Client: How does an antibody grip a surface crowded with carboxylates, which give up their water reluctantly? My target is an SDR family NAD(P)-dependent oxidoreductase from Bacillota, possibly just one domain of it.

Target: MKNILITGAANGIGYYLARQLLSEGYNVTVLDLKTDNLSSLCEEYDSLFSLTCDVRDLKQMEICVSKSVKKYGSIDCAVHNA

Starting antibody Fv: VH: QVQLVQSGAEVKKPGSSVKVSCKASGGTFRNSFISWVRQAPGQGLEWMGSIILSYRTANYAQKFQGRVTITADESTSTAYMELSSLRSEDTAVYYCARKDSSGNQHWGQGTLVTVSS VL: DIQMTQSPSSVSASVGDRVTITCRASQGTIYRVNWYQQKPGKAPKLLIYAASNLESGVPSRFSGSGSGTDFTLTISSLQPEDFATYYCQQPGKVRTFGQGTKVEIK

The predicted pose of the binder on its target:
Amino acid sequence: MKNILITGAANGIGYYLARQLLSEGYNVTVLDLKTDNLSSLCEEYDSLFSLTCDVRDLKQMEICVSKSVKKYGSIDCAVHNA
Amino acid sequence: QVQLVQSGAEVKKPGSSVKVSCKASGGTFRNSFISWVRQAPGQGLEWMGSIILSYRTANYAQKFQGRVTITADESTSTAYMELSSLRSEDTAVYYCARKDSSGNQHWGQGTLVTVSS
Amino acid sequence: DIQMTQSPSSVSASVGDRVTITCRASQGTIYRVNWYQQKPGKAPKLLIYAASNLESGVPSRFSGSGSGTDFTLTISSLQPEDFATYYCQQPGKVRTFGQGTKVEIK
């Protein structure tokens, strides 16, 4: 199962991309400053993993990437949409 | 740290309604949903419906459409399931379960509802 | 709503045996199933989500696979604590369970 990481996916184009990837059977990690908008995707798709992350902060990014790798394995694709 | 505490056992007459509560403590109410699952004695698990806590949007199994209402109160971190027009076959243990976007799942202790005349 | 049919209804097995449980959806689905374990008097416990992801704290002897209509839970070497009833579940907004498979001591 491929692990896709997306920044800025709580709204807009990133949200649409996350939803499409989940529907295709990927594991998806979303990093955003706010994750409240992801409740509907969380209800529908069990392979969504969302983390509150300020992508401008390298230490937070390292922690969040590590959590995604621990959960789903190596990241197969990263999309920087933030 | 997340715990779900359900209301106590109830004995009901046929034709009445029951409302079971499920209070969440720990974690955030947002970015999560509560499911309701029942299990009749000696039977399998039966999903009844769910609610997204922040939106209060509910989805129901077709079997229970029209008899079940699932609601939530964000101020008390409590979800409710109300089942109307009770029949003897509604005798079951009713569970709530919470899942959040961090991948955690927690179950309540179950509430026995007995429907008898 | 999609119906989920498990096979077999029960399995009589010994410690160390390999146990395979299957789950079939009534029609093809983009959703990958979850697997739950339940012991008497206890709430169900999630083992596998999205067909093959192992829930945190679940032993590696549990594995899942499948897509479309056919899904499998495998216990590679049955342990005493694994005697329980197992349920598959179609996820999504409507979350139908299979009827269950009881794994019993031989």

Consultant: It needs to replace that water with hydrogen bonds and opposite charges. The structures and binding changes I describe are computed from modelled interfaces, not measured. Numbering is sequential along each chain; antibody residues are marked heavy or light, and the others are the target's.

At the start, heavy Lys99 and light Arg95 form salt bridges with Asp46, heavy Arg30 pairs with Asp36, and hydrogen bonds reach Glu43 and Glu44. This design is the current lead.

Client: In CDR-H1, heavy Asn31 hydrogen-bonds to Thr35 and, through a backbone contact, to Ser39. What does heavy N31L do to the interaction?

Consultant: It loosens it greatly in the prediction, and no reliable pose emerges. Leucine's side chain cannot hydrogen-bond, which probably suits this polar spot poorly.

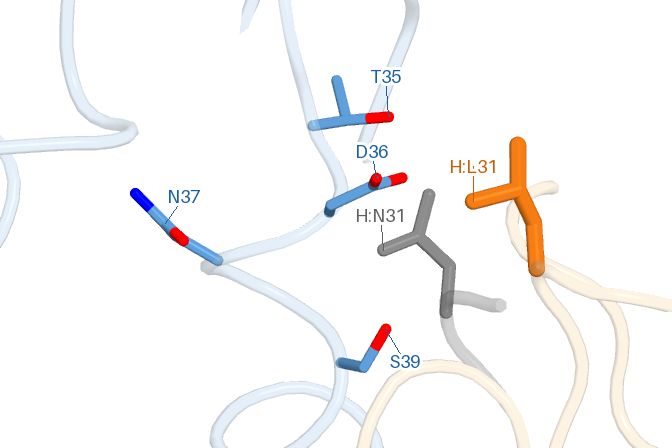
Heavy N31L beside Thr35, Asp36, Asn37 and Ser39, with the old side chain gray, the new one orange and the target blue. The close-ups each come from a single predicted structure, whose polar contacts are dashed; only those that persist from model to model count as bonds in the text.

Client: Light Arg32 rests against Met1, which light Ser52 only grazes. How does light R32Y with light S52N rank against the current lead?

Consultant: Far below it, as computed, with no dependable placement. Such modest contacts don't explain the drop, and either substitution could be responsible.

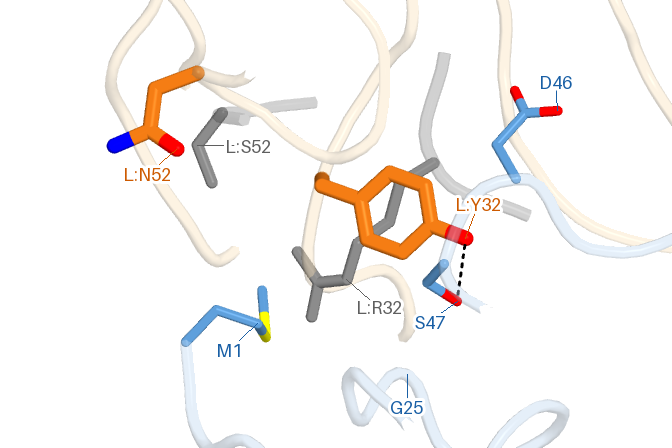
Light R32Y and S52N with Met1, Gly25, Asp46 and Ser47.

Client: Heavy Ser54 in CDR-H2 hydrogen-bonds to Ser39. Would heavy S54Q bind any differently?

Consultant: Yes, much more weakly, the model predicts, and the pose becomes uncertain. Glutamine can still hydrogen-bond, so its extra length may be the difficulty.

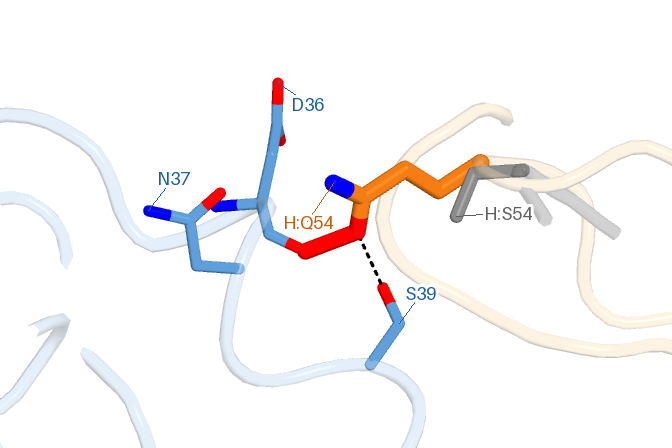
Heavy S54Q near Asp36, Asn37 and Ser39.

Client: Consider heavy I52L with light N34D. The isoleucine lies across Ser39, Ser40 and Glu43, and the asparagine hydrogen-bonds to Asp46. Is binding raised, lowered or preserved?

Consultant: Predicted binding falls sharply, without a trustworthy pose. A carboxylate facing Asp46 would be repulsive, though leucine's different branching could also matter.

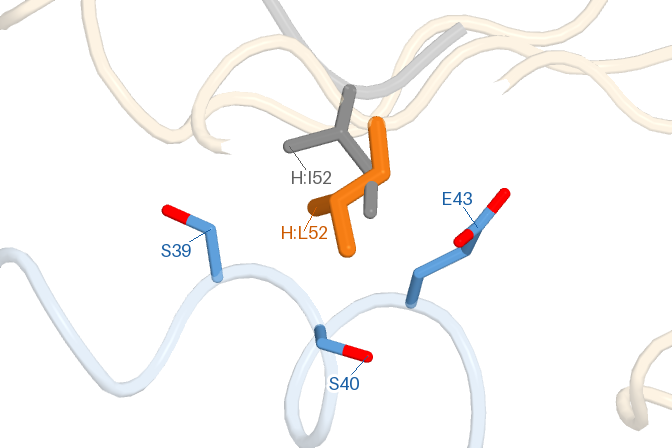
Heavy I52L, overlaid on the earlier pose, with Ser39, Ser40 and Glu43.

Client: What about heavy S54E with light K93R? The serine bonds to Ser39, and the CDR-L3 lysine leans on Glu44.

Consultant: The modelled interaction loosens severely, leaving no credible arrangement. Glutamate again lengthens heavy position 54 and adds negative charge near Asp36, but the arginine may share the blame.

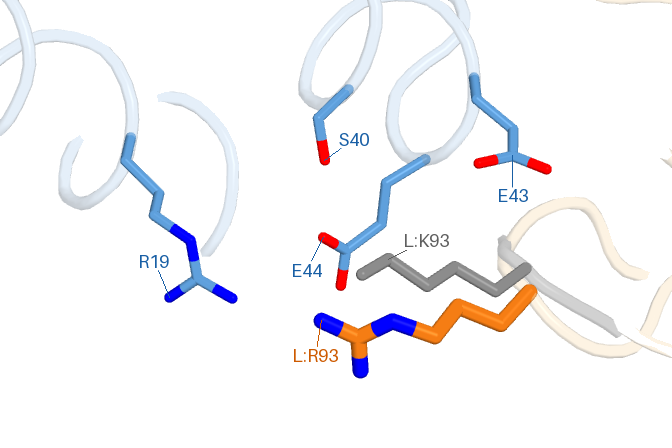
Light K93R, overlaid on the earlier pose, with Arg19, Ser40, Glu43 and Glu44.

Client: Heavy Lys99 and light Arg95 both pair with Asp46, and the arginine also bonds to the Glu43 backbone. Where does heavy K99H with light R95Y rank?

Consultant: Far below the current lead in predicted binding, with no settled pose. Histidine is mostly neutral and tyrosine uncharged, so Asp46 presumably loses both its counter-charges.

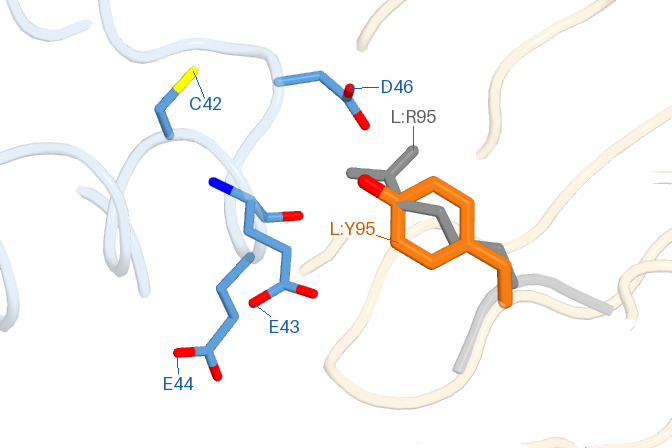
Light R95Y, overlaid on the earlier pose, with Cys42, Glu43, Glu44 and Asp46.

Client: Heavy Asn59 hydrogen-bonds to Glu43. Would heavy N59Q make a difference?

Consultant: Yes, much weaker binding is expected, and the antibody cannot be placed with confidence. The amide is retained, so one extra methylene may push it out of position.

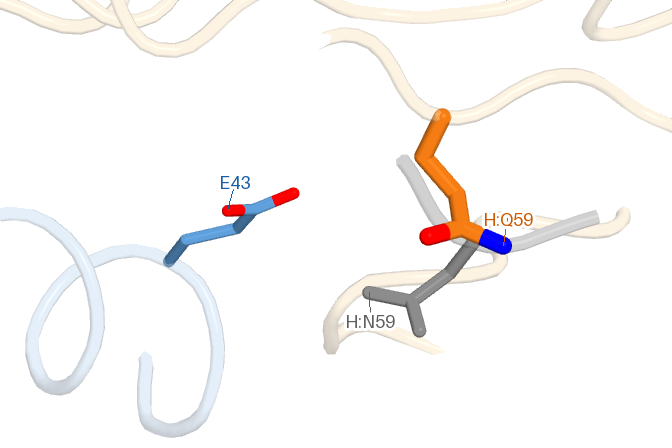
Heavy N59Q with Glu43.

Client: Consider heavy G103Y with light N53Q. The glycine brushes Lys71, and the asparagine hydrogen-bonds to Asn27. Which way does binding go?

Consultant: Down, by the prediction. Light Gln53 keeps the bond and adds packing on Met1, but heavy Tyr103 finds no lasting partner. Heavy Ser101 gains contact with Ser50, while light Tyr49 loses its hydrogen bond to Lys71. Replacing glycine may distort CDR-H3, though the two effects cannot be separated.

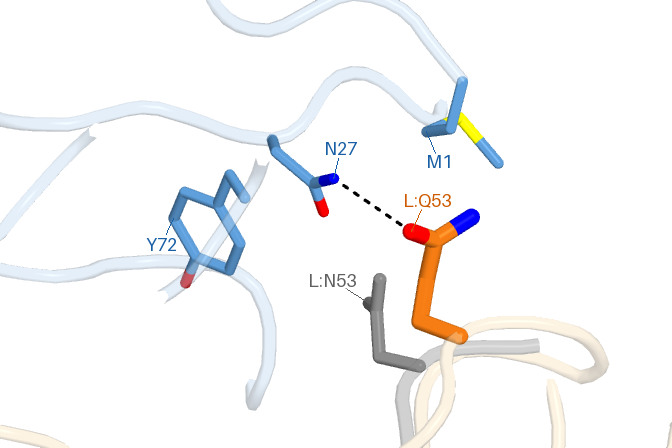
Light N53Q with Met1, Asn27 and Tyr72.

Client: Heavy Asn31 bonds to Thr35 and Ser39; light Tyr31 bonds to Glu44 and lies against it and Tyr45. What do heavy N31R and light Y31R do together?

Consultant: They loosen the computed interaction. Light Arg31 keeps the packing and forms a salt bridge with Glu44. Heavy Arg31 holds Thr35 and touches Asp36, but the Ser39 bond disappears. Apparently, extra positive charge is not enough, even on an acidic surface.

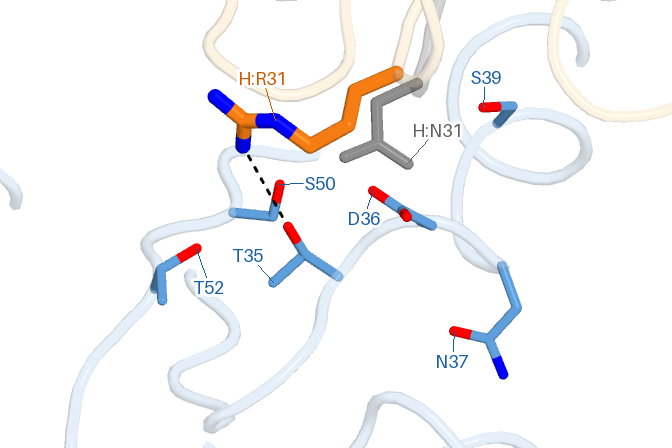
Heavy N31R with Thr35, Asp36, Asn37, Ser39, Ser50 and Thr52.

Client: Heavy Tyr55 only skims Asp36, Asn37 and Ser40. How does heavy Y55I rank?

Consultant: Far below the current lead in the model, with no reliable pose. Those faint contacts don't account for it; perhaps the ring supports the shape of CDR-H2.

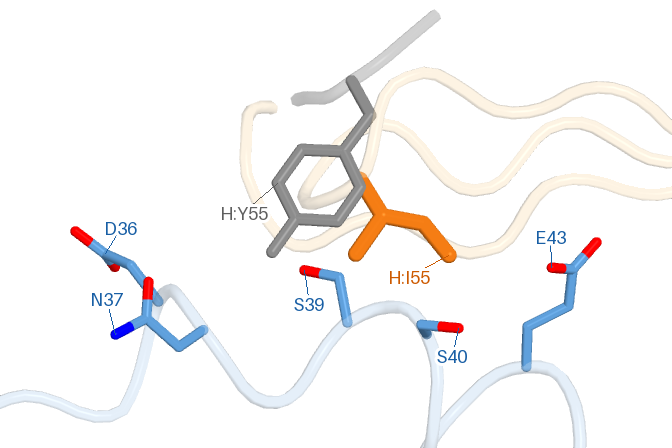
Heavy Y55I, overlaid on the earlier pose, with Asp36, Asn37, Ser39, Ser40 and Glu43.

Client: Light Asn34 bonds to Asp46, and light Gly92 just reaches Glu43 and Glu44. Would light N34Q with light G92N bind differently?

Consultant: Yes, far more weakly as predicted, and the placement is doubtful. Both enlarge residues next to the acidic cluster, so crowding at either is plausible.

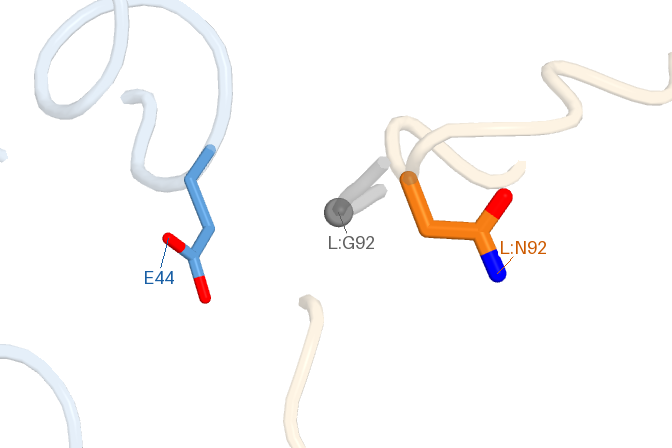
Light G92N with Glu44.

Client: Consider heavy S101L with light I30V. The CDR-H3 serine has faint contacts with Cys42, Leu48, Phe49 and Ser50, and the isoleucine with Ser23 and Tyr45. Is binding raised, lowered or preserved?

Consultant: It is raised in the prediction, and this mutant becomes the current lead. Heavy Leu101 packs against Thr35, Ser39 and Cys42 and makes a backbone-to-backbone hydrogen bond with Ser50. Heavy Ser102 now meets Phe49, and light Val30 meets Ser23. Leucine probably fills space between the target's helix and strand, although the valine may contribute too.

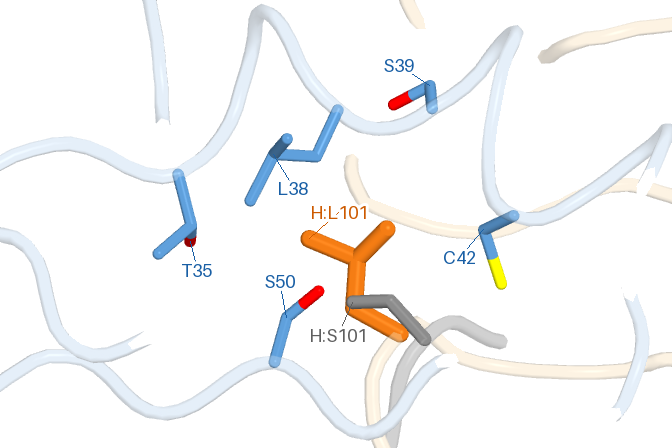
Heavy S101L with Thr35, Leu38, Ser39, Cys42 and Ser50.

Client: Neither heavy Thr28 nor heavy Ile34 touches the target consistently. What do heavy T28D and I34F do?

Consultant: Nothing notable; the predicted interaction holds, and the current lead stays. Neither new residue engages the target. Heavy Ser54 loses its Ser39 bond at no evident cost, suggesting that the earlier trouble there came from size.

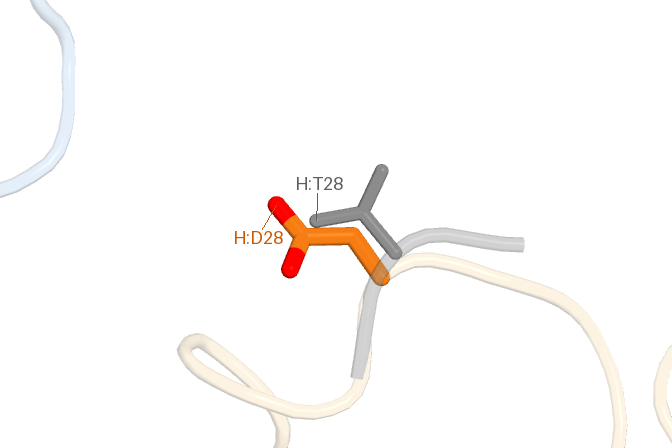
Heavy T28D, with no target residue near enough to draw.

Client: Heavy Phe33 sits against Cys42 and Glu43. How does heavy F33V rank?

Consultant: Above the current lead in computed binding, so it is carried forward. Valine keeps both contacts. Heavy Lys99 gains a bond to the Tyr45 backbone, heavy Asn31 packs against Asp36, and heavy Leu101 trades Ser39 for Leu38. The smaller side chain probably lets its neighbours settle closer.

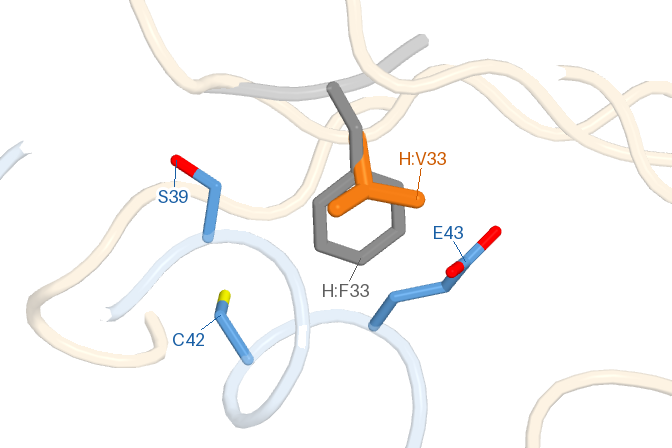
Heavy F33V with Ser39, Cys42 and Glu43.

Client: Heavy Asn31 now bonds to Asp36 and Ser39, and light Gly92 makes a backbone-to-backbone bond with Glu44. Would heavy N31E with light G92N change binding?

Consultant: Yes, it is predicted to be much weaker, with no convincing pose. Glutamate could repel Asp36, and both mutants carrying light G92N fare badly, though neither isolates it.

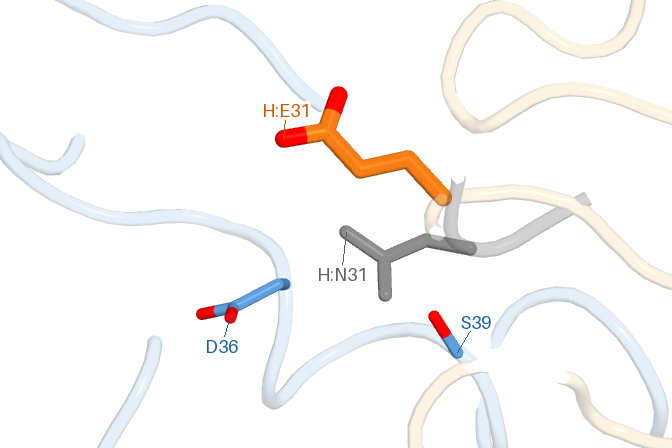
Heavy N31E with Asp36 and Ser39.

Client: Consider heavy I52D, where the isoleucine covers Ser39 and Glu43. What happens to binding?

Consultant: The model lowers it. Aspartate hydrogen-bonds to Ser39 but brings its charge close to Glu43. Heavy Leu101 regains Ser39, while heavy Val33 loses Cys42 and heavy Lys99 loses the Tyr45 backbone. Repulsion likely outweighs the new bond.

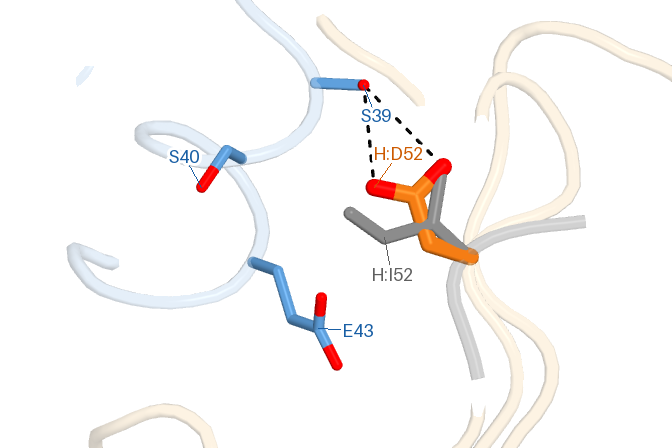
Heavy I52D with Ser39, Ser40 and Glu43.

Client: Heavy Ser102 touches Phe49, and light Arg32 now rests on Gly25. What do heavy S102L and light R32N do?

Consultant: Little; the computed interaction holds, and the current lead stays. Leucine still contacts Phe49, while asparagine only grazes Met1 and Gly25. Unless the effects cancel, light position 32 does not need its charge.

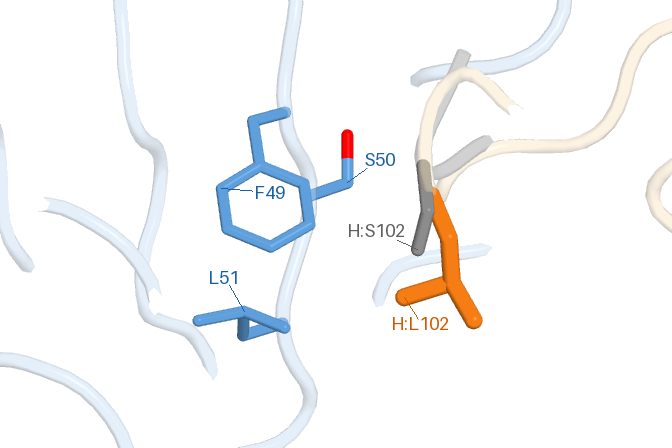
Heavy S102L with Phe49, Ser50 and Leu51.

Client: Heavy Leu53 has no regular target contact, and heavy Ser102 touches Phe49. How does heavy L53I with heavy S102E rank?

Consultant: Above the current lead in predicted binding, and both are kept. Heavy Glu102 lies along Phe49 and Leu51, while heavy Ile53 stays clear of the target. Glutamate's methylenes may supply the added packing, but an indirect effect of isoleucine remains possible.

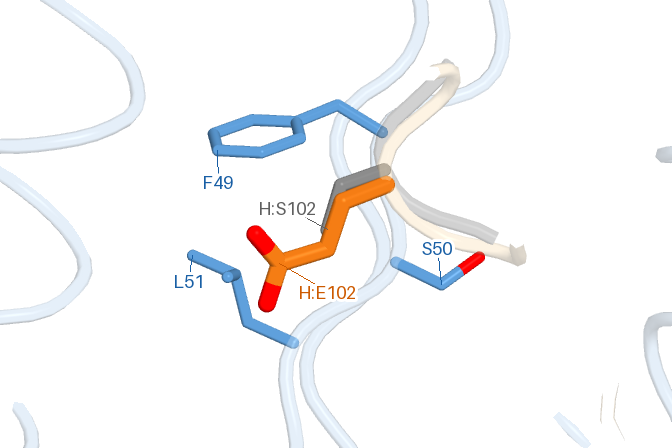
Heavy S102E with Phe49, Ser50 and Leu51.

Client: Which design is best overall?

Consultant: That one, combining heavy F33V, L53I, S101L and S102E with light I30V. Its predicted binding is far better than the starting design's, and its interface is modelled with confidence.

Final design: VH: QVQLVQSGAEVKKPGSSVKVSCKASGGTFRNSVISWVRQAPGQGLEWMGSIIISYRTANYAQKFQGRVTITADESTSTAYMELSSLRSEDTAVYYCARKDLEGNQHWGQGTLVTVSS VL: DIQMTQSPSSVSASVGDRVTITCRASQGTVYRVNWYQQKPGKAPKLLIYAASNLESGVPSRFSGSGSGTDFTLTISSLQPEDFATYYCQQPGKVRTFGQGTKVEIK

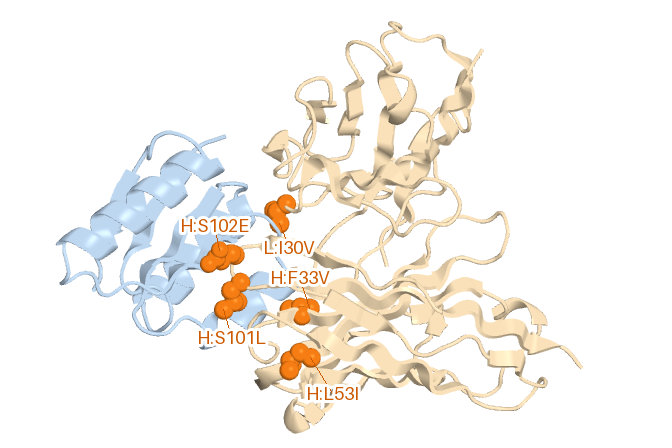
The final complex, target pale blue and antibody pale orange, with side chains that differ from the start as orange spheres.

Client: So what does this target want from a binder?

Consultant: The predictions favor closely fitted polar partners at the acidic cluster: positive heavy Lys99 and light Arg95, plus light Asn34, at Asp46; heavy Asn59 at Glu43; and light Tyr31 and the light Gly92 backbone at Glu44.

Around these, they favor aliphatic packing: compact heavy Val33 and Ile52 on the helix carrying Glu43, and heavy Leu101 between that helix and the Ser50 strand. Heavy Glu102 is accommodated alongside, reaching Phe49 and Leu51.

They also favor keeping heavy Asn31, a small heavy Ser54, and heavy Tyr55, which finally bonds to the Asn37 backbone. They argue against carboxylates facing the target's own, removing the charges around Asp46, and lengthening short polar side chains, even when the functional group stays the same.